Biochemist: The target is an HTH cro/C1-type domain-containing protein: MSMHNPPHPGEFIKATYMDPYGLSCRYLAKQLDVAASTLNRILKGQSGISPEMALRLSKALGRSPESWLAMQQAYDLWIIRKEIRLDDVHKVELSAL

The starting nanobody, numbered sequentially, is: QVQLVESGGGMVQPGGSLRLSCAASGFTSDDYWDSWVRRAPGKGPEWVSVIFGDGGFKSYADSVEGRFTISRDNAKNTLYLQMNSLKPEDTALYYCARHERGKSGSTITYWGQGTQVTVSS

Folding the sequences together gives this model.
Amino acid sequence: MSMHNPPHPGEFIKATYMDPYGLSCRYLAKQLDVAASTLNRILKGQSGISPEMALRLSKALGRSPESWLAMQQAYDLWIIRKEIRLDDVHKVELSAL
Amino acid sequence: QVQLVESGGGMVQPGGSLRLSCAASGFTSDDYWDSWVRRAPGKGPEWVSVIFGDGGFKSYADSVEGRFTISRDNAKNTLYLQMNSLKPEDTALYYCARHERGKSGSTITYWGQGTQVTVSS
């Protein structure tokens, strides 16, 4: 149903594509055509995956851009579900005319 | 004493199918995701597929997308890889891996022993 405590996409990139192959942040940022600082913020979980970054990741590492964005969405929902209170949000009754 | 045990490997002809299983035991954390990784002869590890949570999100390497399906039965704590339309280049030792989030955001990866898949005529 809902995903339980998904990794940030940056943590996934590091564990799946960088650590097993010994790839540095500098090298991967060059392949993605972004500044190393931009990639580093994503790897540290300080920034999310934008649609543009999803396209770059798809070309450089594979997987669809939609898959990259879904991973980010799962993380964001997990985080906000733990922080947000919805007690005052009410179902809207959508009556026919 | 966490443990991951793969099974279901074997020899199959091109175009054939196999289903791999990975039984997990001894894990007490629910803060993890699972993957299949393969090592072909003379090559480094290749991440094949990943699954998060109770199966809400799945992802595949380009080389296997459309042919392989990852799934998990949380009641049995078992990870699966359905492999269809197998090709000789799919020949490898297939490992399941569990990636647990450690303290301070680090990830600890646990590996099974691997199960051999051989695709040849």

Structural biologist: Every structure and binding outcome here is computed, not measured.

Biochemist: What does the nanobody variant Asp31Leu, Gly53Phe, Asp54Ile do to binding?

Structural biologist: CDR1's Asp31 hydrogen-bonds to target Asn5. In CDR2, Gly53 grazes target Met3 and His4, while Asp54 lacks lasting contacts. Predicted binding falls, so the parent stays. No reliable pose emerges to explain why.

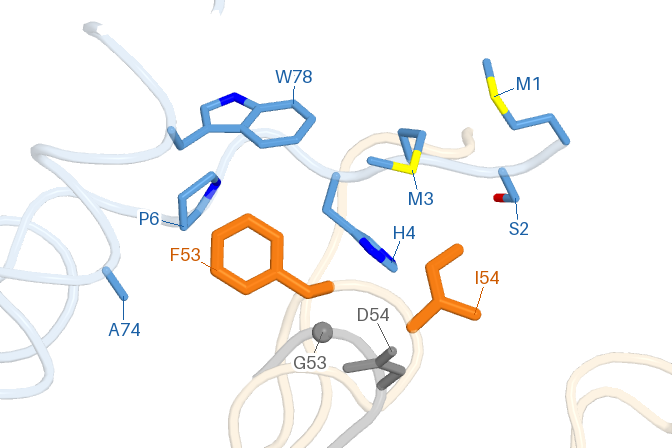
Gly53Phe and Asp54Ile (old side chains gray, new orange), with target Met3 and His4 (blue). Only one of the repeated predictions is pictured each time, with dashes for its possible hydrogen bonds; some don't hold up in repeat predictions, and the text doesn't count them.

Biochemist: Do Val50Ile, Phe52Tyr and Ser59Asp in CDR2 strengthen binding?

Structural biologist: Val50 touches target Phe12; Phe52 touches target Met3, Pro7, Phe12 and Met71; Ser59 hydrogen-bonds to target Arg63 and Ser67. Modelled binding stays about level, so none is kept. Ile50 retains Phe12, Tyr52 meets target Pro6 and Pro7, and Asp59's salt bridge to Arg63 may offset lost contacts.

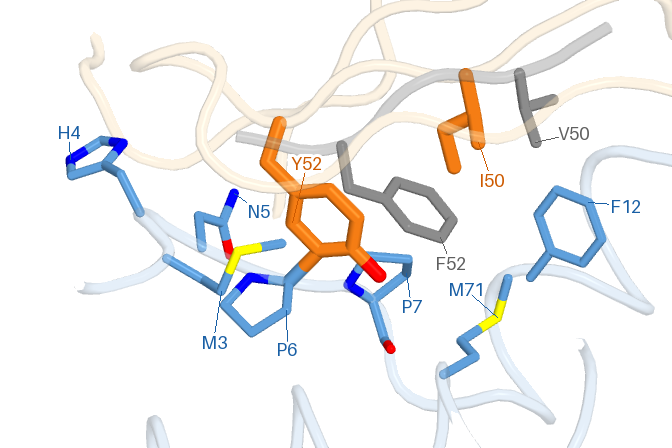
Phe52Tyr and Val50Ile, with target Pro6, Pro7 and Phe12.

Biochemist: Is Asp31His, with CDR3's Gly105Arg and Thr107Arg, stronger or weaker?

Structural biologist: Asp31 bonds to target Asn5; Gly105 grazes target Glu11, and Thr107 hydrogen-bonds to it. Neither, by prediction, so the parent stays. His31 keeps the bond, and Arg105 finds no steady partner. Arg107 pairs with target Asp19, but repulsion from target Lys14 may cancel that.

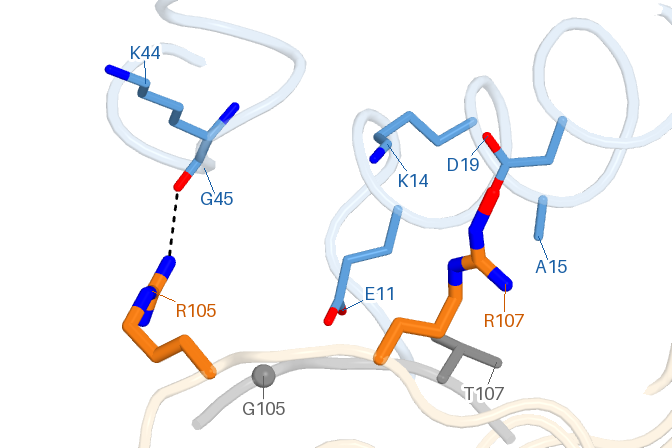
Thr107Arg and Gly105Arg, with target Glu11, Lys14 and Asp19.

Biochemist: Thr109Tyr in CDR3: better, worse or tied?

Structural biologist: Thr109 has no stable contact. It's a predicted tie, and threonine stays. Tyrosine lies against target Ala15 and hydrogen-bonds to its backbone, without evident benefit.

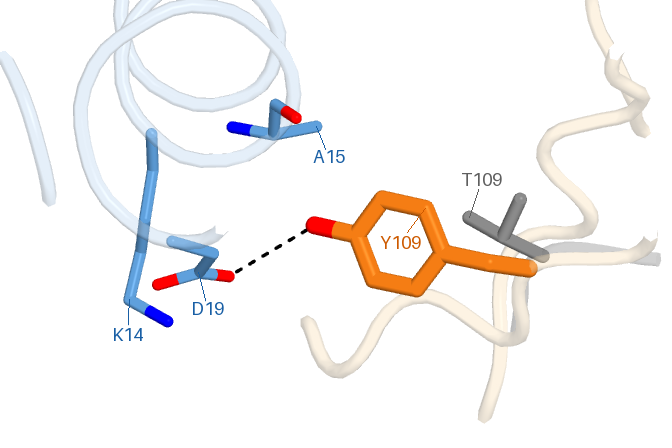
Thr109Tyr, with target Lys14, Ala15 and Asp19.

Biochemist: What follows from Asp30Ile in CDR1?

Structural biologist: Asp30 touches and hydrogen-bonds to target His4. Predicted binding improves, making this the parent. Ile30 only brushes His4, so contacts don't explain the gain.

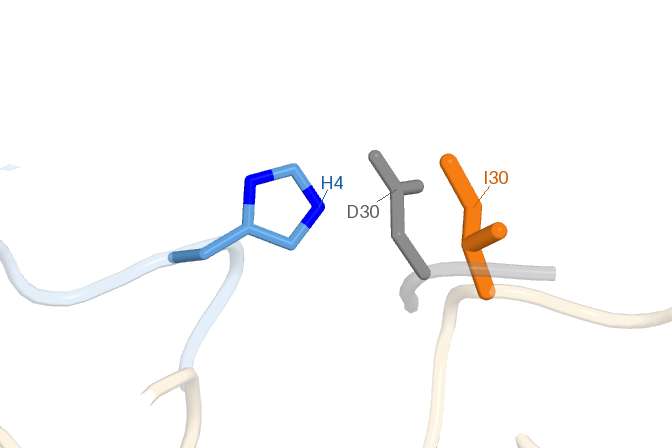
Asp30Ile, with target His4.

Biochemist: Does His99Phe in CDR3 strengthen binding?

Structural biologist: His99 has no steady target partner. No, modelled binding weakens, and histidine stays. Phe99 reaches target Ala15, but framework Trp47 loses hydrogen bonds to target Thr16 and Arg63 while gaining packing against Arg63. Perhaps the ring shifts the fit.

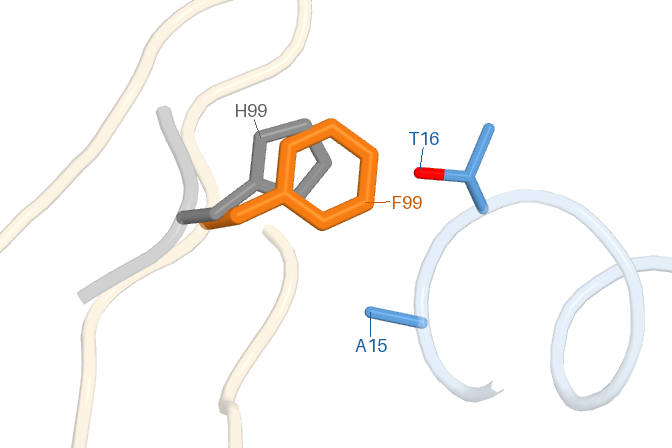
His99Phe, with target Ala15 and Thr16.

Biochemist: Is Asp31Leu, Gly53Leu, Arg101Phe stronger or weaker?

Structural biologist: Asp31 bonds to target Asn5, and Gly53 skims target Met3 and His4. CDR3's Arg101 hydrogen-bonds to target Asn5 and Pro6, touches Pro7 and salt-bridges Glu11. Far weaker, by prediction, so it's dropped. There's no trustworthy pose, though losing arginine's polar network could contribute.

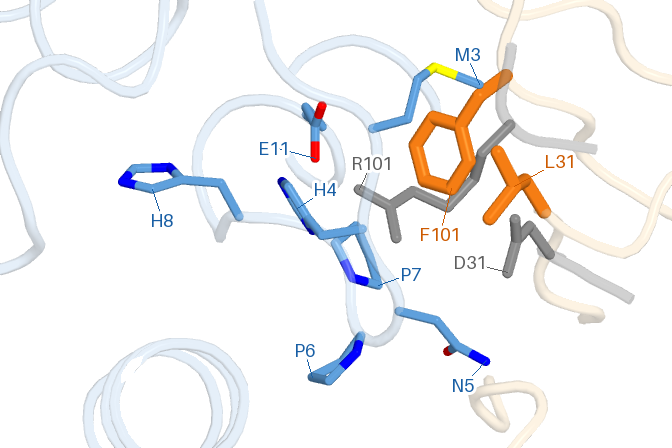
Arg101Phe and Asp31Leu, with target Asn5, Pro7 and Glu11.

Biochemist: How would you rate Trp33Asp, Gly56Ile, Arg101Ile?

Structural biologist: CDR1's Trp33 covers target Pro7, Glu11, Phe12 and Ala15; CDR2's Gly56 grazes target Met3; Arg101 holds that same network. Far worse in the prediction, and discarded. The pose is uncertain, but removing a positive charge and adding a negative one near Glu11 plausibly hurts.

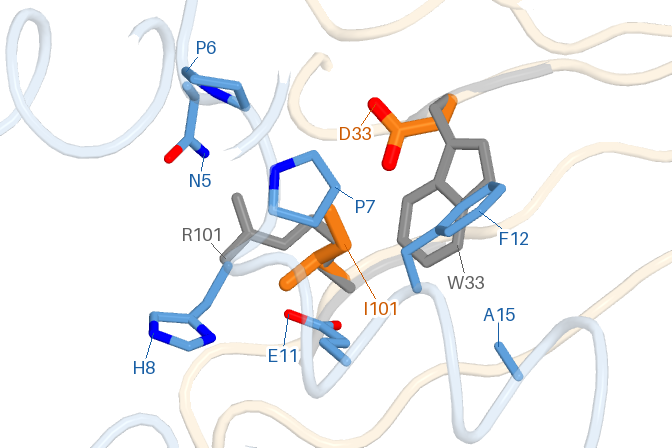
Arg101Ile and Trp33Asp laid onto the parent's pose, with target Pro7, Glu11 and Phe12.

Biochemist: What's the effect of Phe57Ile, Thr107Gly and Thr109Tyr?

Structural biologist: CDR2's Phe57 touches target Met3, Ala70 and Met71. Thr107 bonds to target Glu11 and touches Ala15, while Thr109 is unengaged. Predicted binding improves greatly, and all three carry forward. Ile57 keeps Met3 and Ala70, Gly107 loses contact, and Tyr109 touches Ala15 and hydrogen-bonds to target Thr16, whose bond with Trp47 disappears. Framework Asp62 also reaches target Gly62. No single mutation can take the credit.

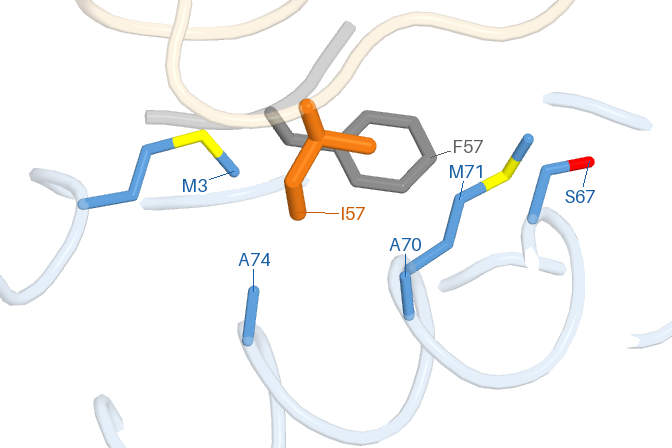
Phe57Ile, with target Met3, Ala70 and Met71.

Biochemist: Does Ser59Ala strengthen binding?

Structural biologist: Ser59 bonds to target Arg63 and Ser67 through its hydroxyl, and to Arg63 through its backbone. No, computed binding is far weaker, with no dependable pose. Serine stays; alanine lacks the hydroxyl that probably anchors this patch.

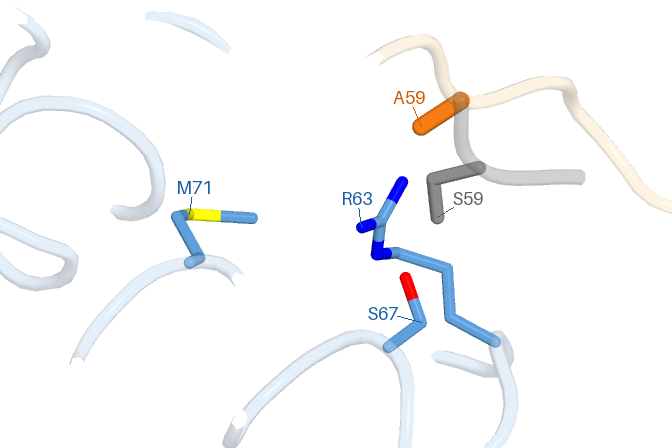
Ser59Ala, with target Arg63 and Ser67.

Biochemist: Is Gly53Pro, Ile57Phe, Gly107Thr stronger or weaker?

Structural biologist: Gly53 grazes target Met3, Ile57 touches target Met3 and Ala70, and Gly107 has no partner. Much weaker, as modelled, so the parent stands. Without a credible pose, proline's rigidity and the two reversions all remain suspects.

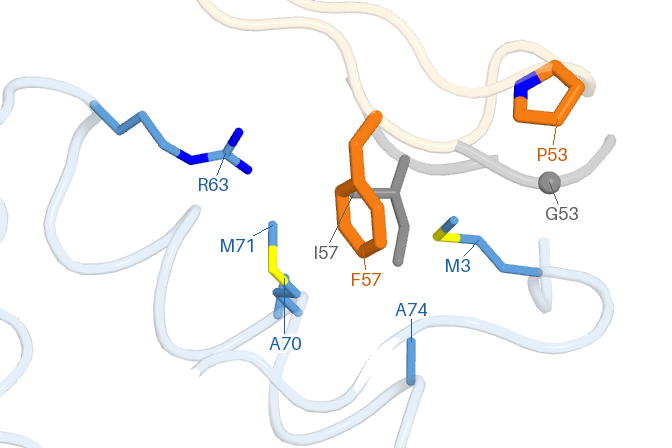
Ile57Phe and Gly53Pro, with target Met3, Ala70 and Met71.

Biochemist: His99Phe on this parent: better, worse or tied?

Structural biologist: His99 now brushes target Glu11 and Ala15. Better, by prediction, and it's kept. Phe99 again rests against Ala15, while Asp31 loses packing against target Asn5. Since this mutation hurts the earlier parent, the changes at binder positions 57, 107 and 109 may help accommodate the ring.

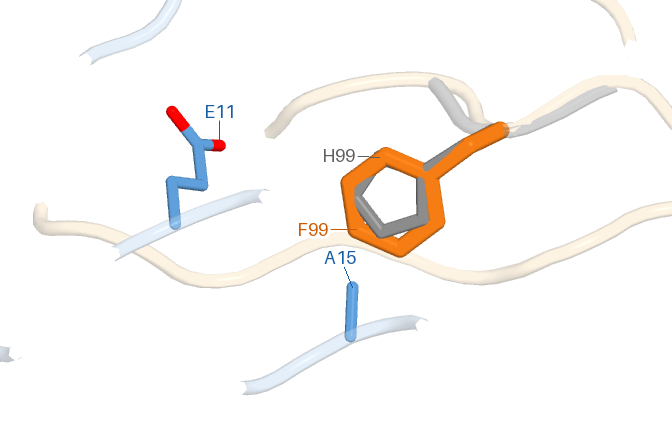
His99Phe, with target Glu11 and Ala15.

Biochemist: Sum up Ile30Val, Ser59Thr, Tyr109Arg.

Structural biologist: Ile30 now rests against target His4, Ser59 bonds to target Arg63 and Ser67, and Tyr109 engages target Ala15 and Thr16. Expected binding is about unchanged, so the parent stays. Val30 loses contact, and Arg109 bonds to Ala15's backbone. Thr59 keeps the Ser67 bond and its backbone bond to Arg63, suggesting another hydroxyl residue can serve.

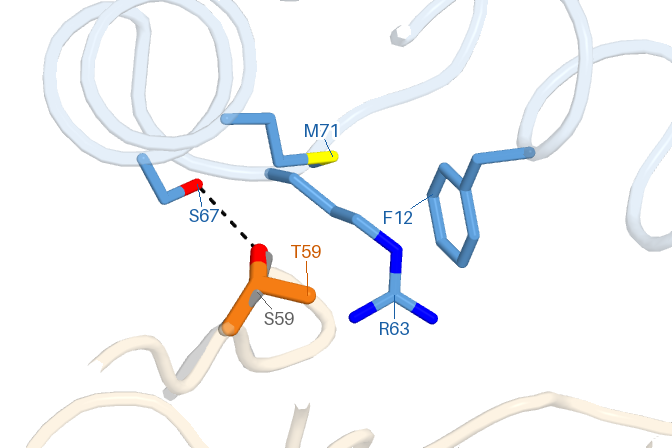
Ser59Thr, with target Arg63, Ser67 and Met71.

Biochemist: Do Ile30Asp, Ile57Phe and Tyr109Leu strengthen binding?

Structural biologist: On the target, Ile30 meets His4, Ile57 meets Met3 and Ala70, and Tyr109 meets Ala15 and Thr16. No, predicted binding drops sharply, and none is kept. Phe57 adds target Met71, but Asp30 disengages, Leu109 cannot bond to Thr16, and binder Asp62 loses target Gly62 and Arg63. Those losses may add up.

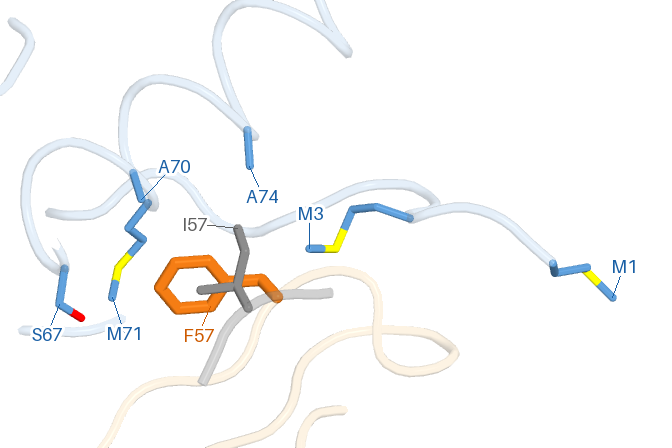
Ile57Phe, with target Met3, Ala70 and Met71.

Biochemist: Is Ile30Asn stronger or weaker?

Structural biologist: Ile30 leans on target His4. Weaker, by prediction, so isoleucine stays. Asn30 loses that contact, and binder Asp62 loses target Gly62. Nonpolar packing seems to suit His4 better.

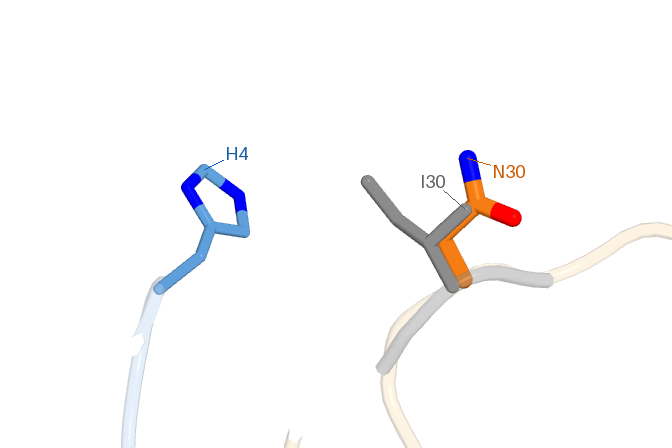
Ile30Asn, with target His4.

Biochemist: How does Phe99Trp rate?

Structural biologist: Phe99 sits against target Ala15. Worse, as computed, so phenylalanine stays. Trp99 keeps Ala15, but Trp47 loses target Tyr21, and Arg101 loses target Pro7 and its bond to Asn5's backbone. The larger ring may displace its neighbours.

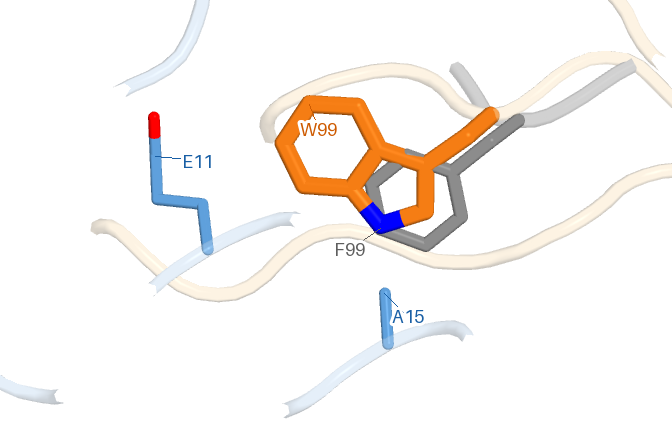
Phe99Trp, with target Glu11 and Ala15.

Biochemist: What does Gly53Phe do alone?

Structural biologist: Gly53 skims target Met3. Predicted binding is reduced, and glycine stays. Phe53 gains packing against target His4, so contacts don't explain the loss; the loop may need glycine's flexibility or small size.

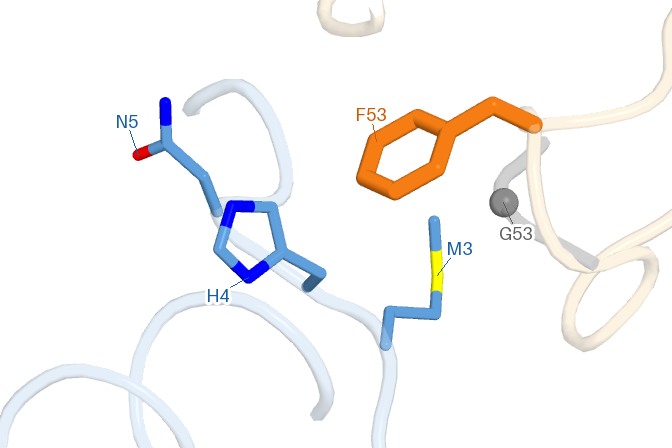
Gly53Phe, with target Met3, His4 and Asn5.

Biochemist: Which design is best overall?

Structural biologist: The one carrying Asp30Ile, Phe57Ile, His99Phe, Thr107Gly and Thr109Tyr, with a confidently modelled interface and far better predicted binding than the start: QVQLVESGGGMVQPGGSLRLSCAASGFTSIDYWDSWVRRAPGKGPEWVSVIFGDGGIKSYADSVEGRFTISRDNAKNTLYLQMNSLKPEDTALYYCARFERGKSGSGIYYWGQGTQVTVSS

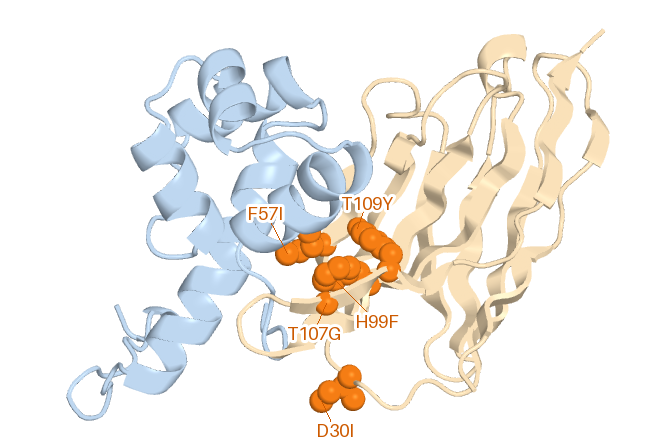
The final complex, with target pale blue, binder pale orange and mutated side chains as orange spheres.

Biochemist: So what does this target want from a binder?

Structural biologist: The predictions favor a hydrophobic core with polar anchors. Binder Trp33, Val50 and Phe52 cover the patch around target Pro7 and Phe12, while framework Pro45 and Trp47 meet target Tyr21. For anchors, they favor a small hydroxyl residue at 59 facing target Arg63 and Ser67, and retain Arg101 against target Glu11, Asp31 against target Asn5 and Asp62 against Arg63's backbone.

Around these, they favor nonpolar Ile30 beside target His4, and Ile57, Gly107 and Tyr109 as a set. With that set present, they favor Phe99 against target Ala15. They disfavor alanine at 59, aspartate or asparagine at 30, tryptophan at 99 and replacing Gly53. Replacing Trp33 or Arg101 also looks risky, though that evidence comes only from combined mutations.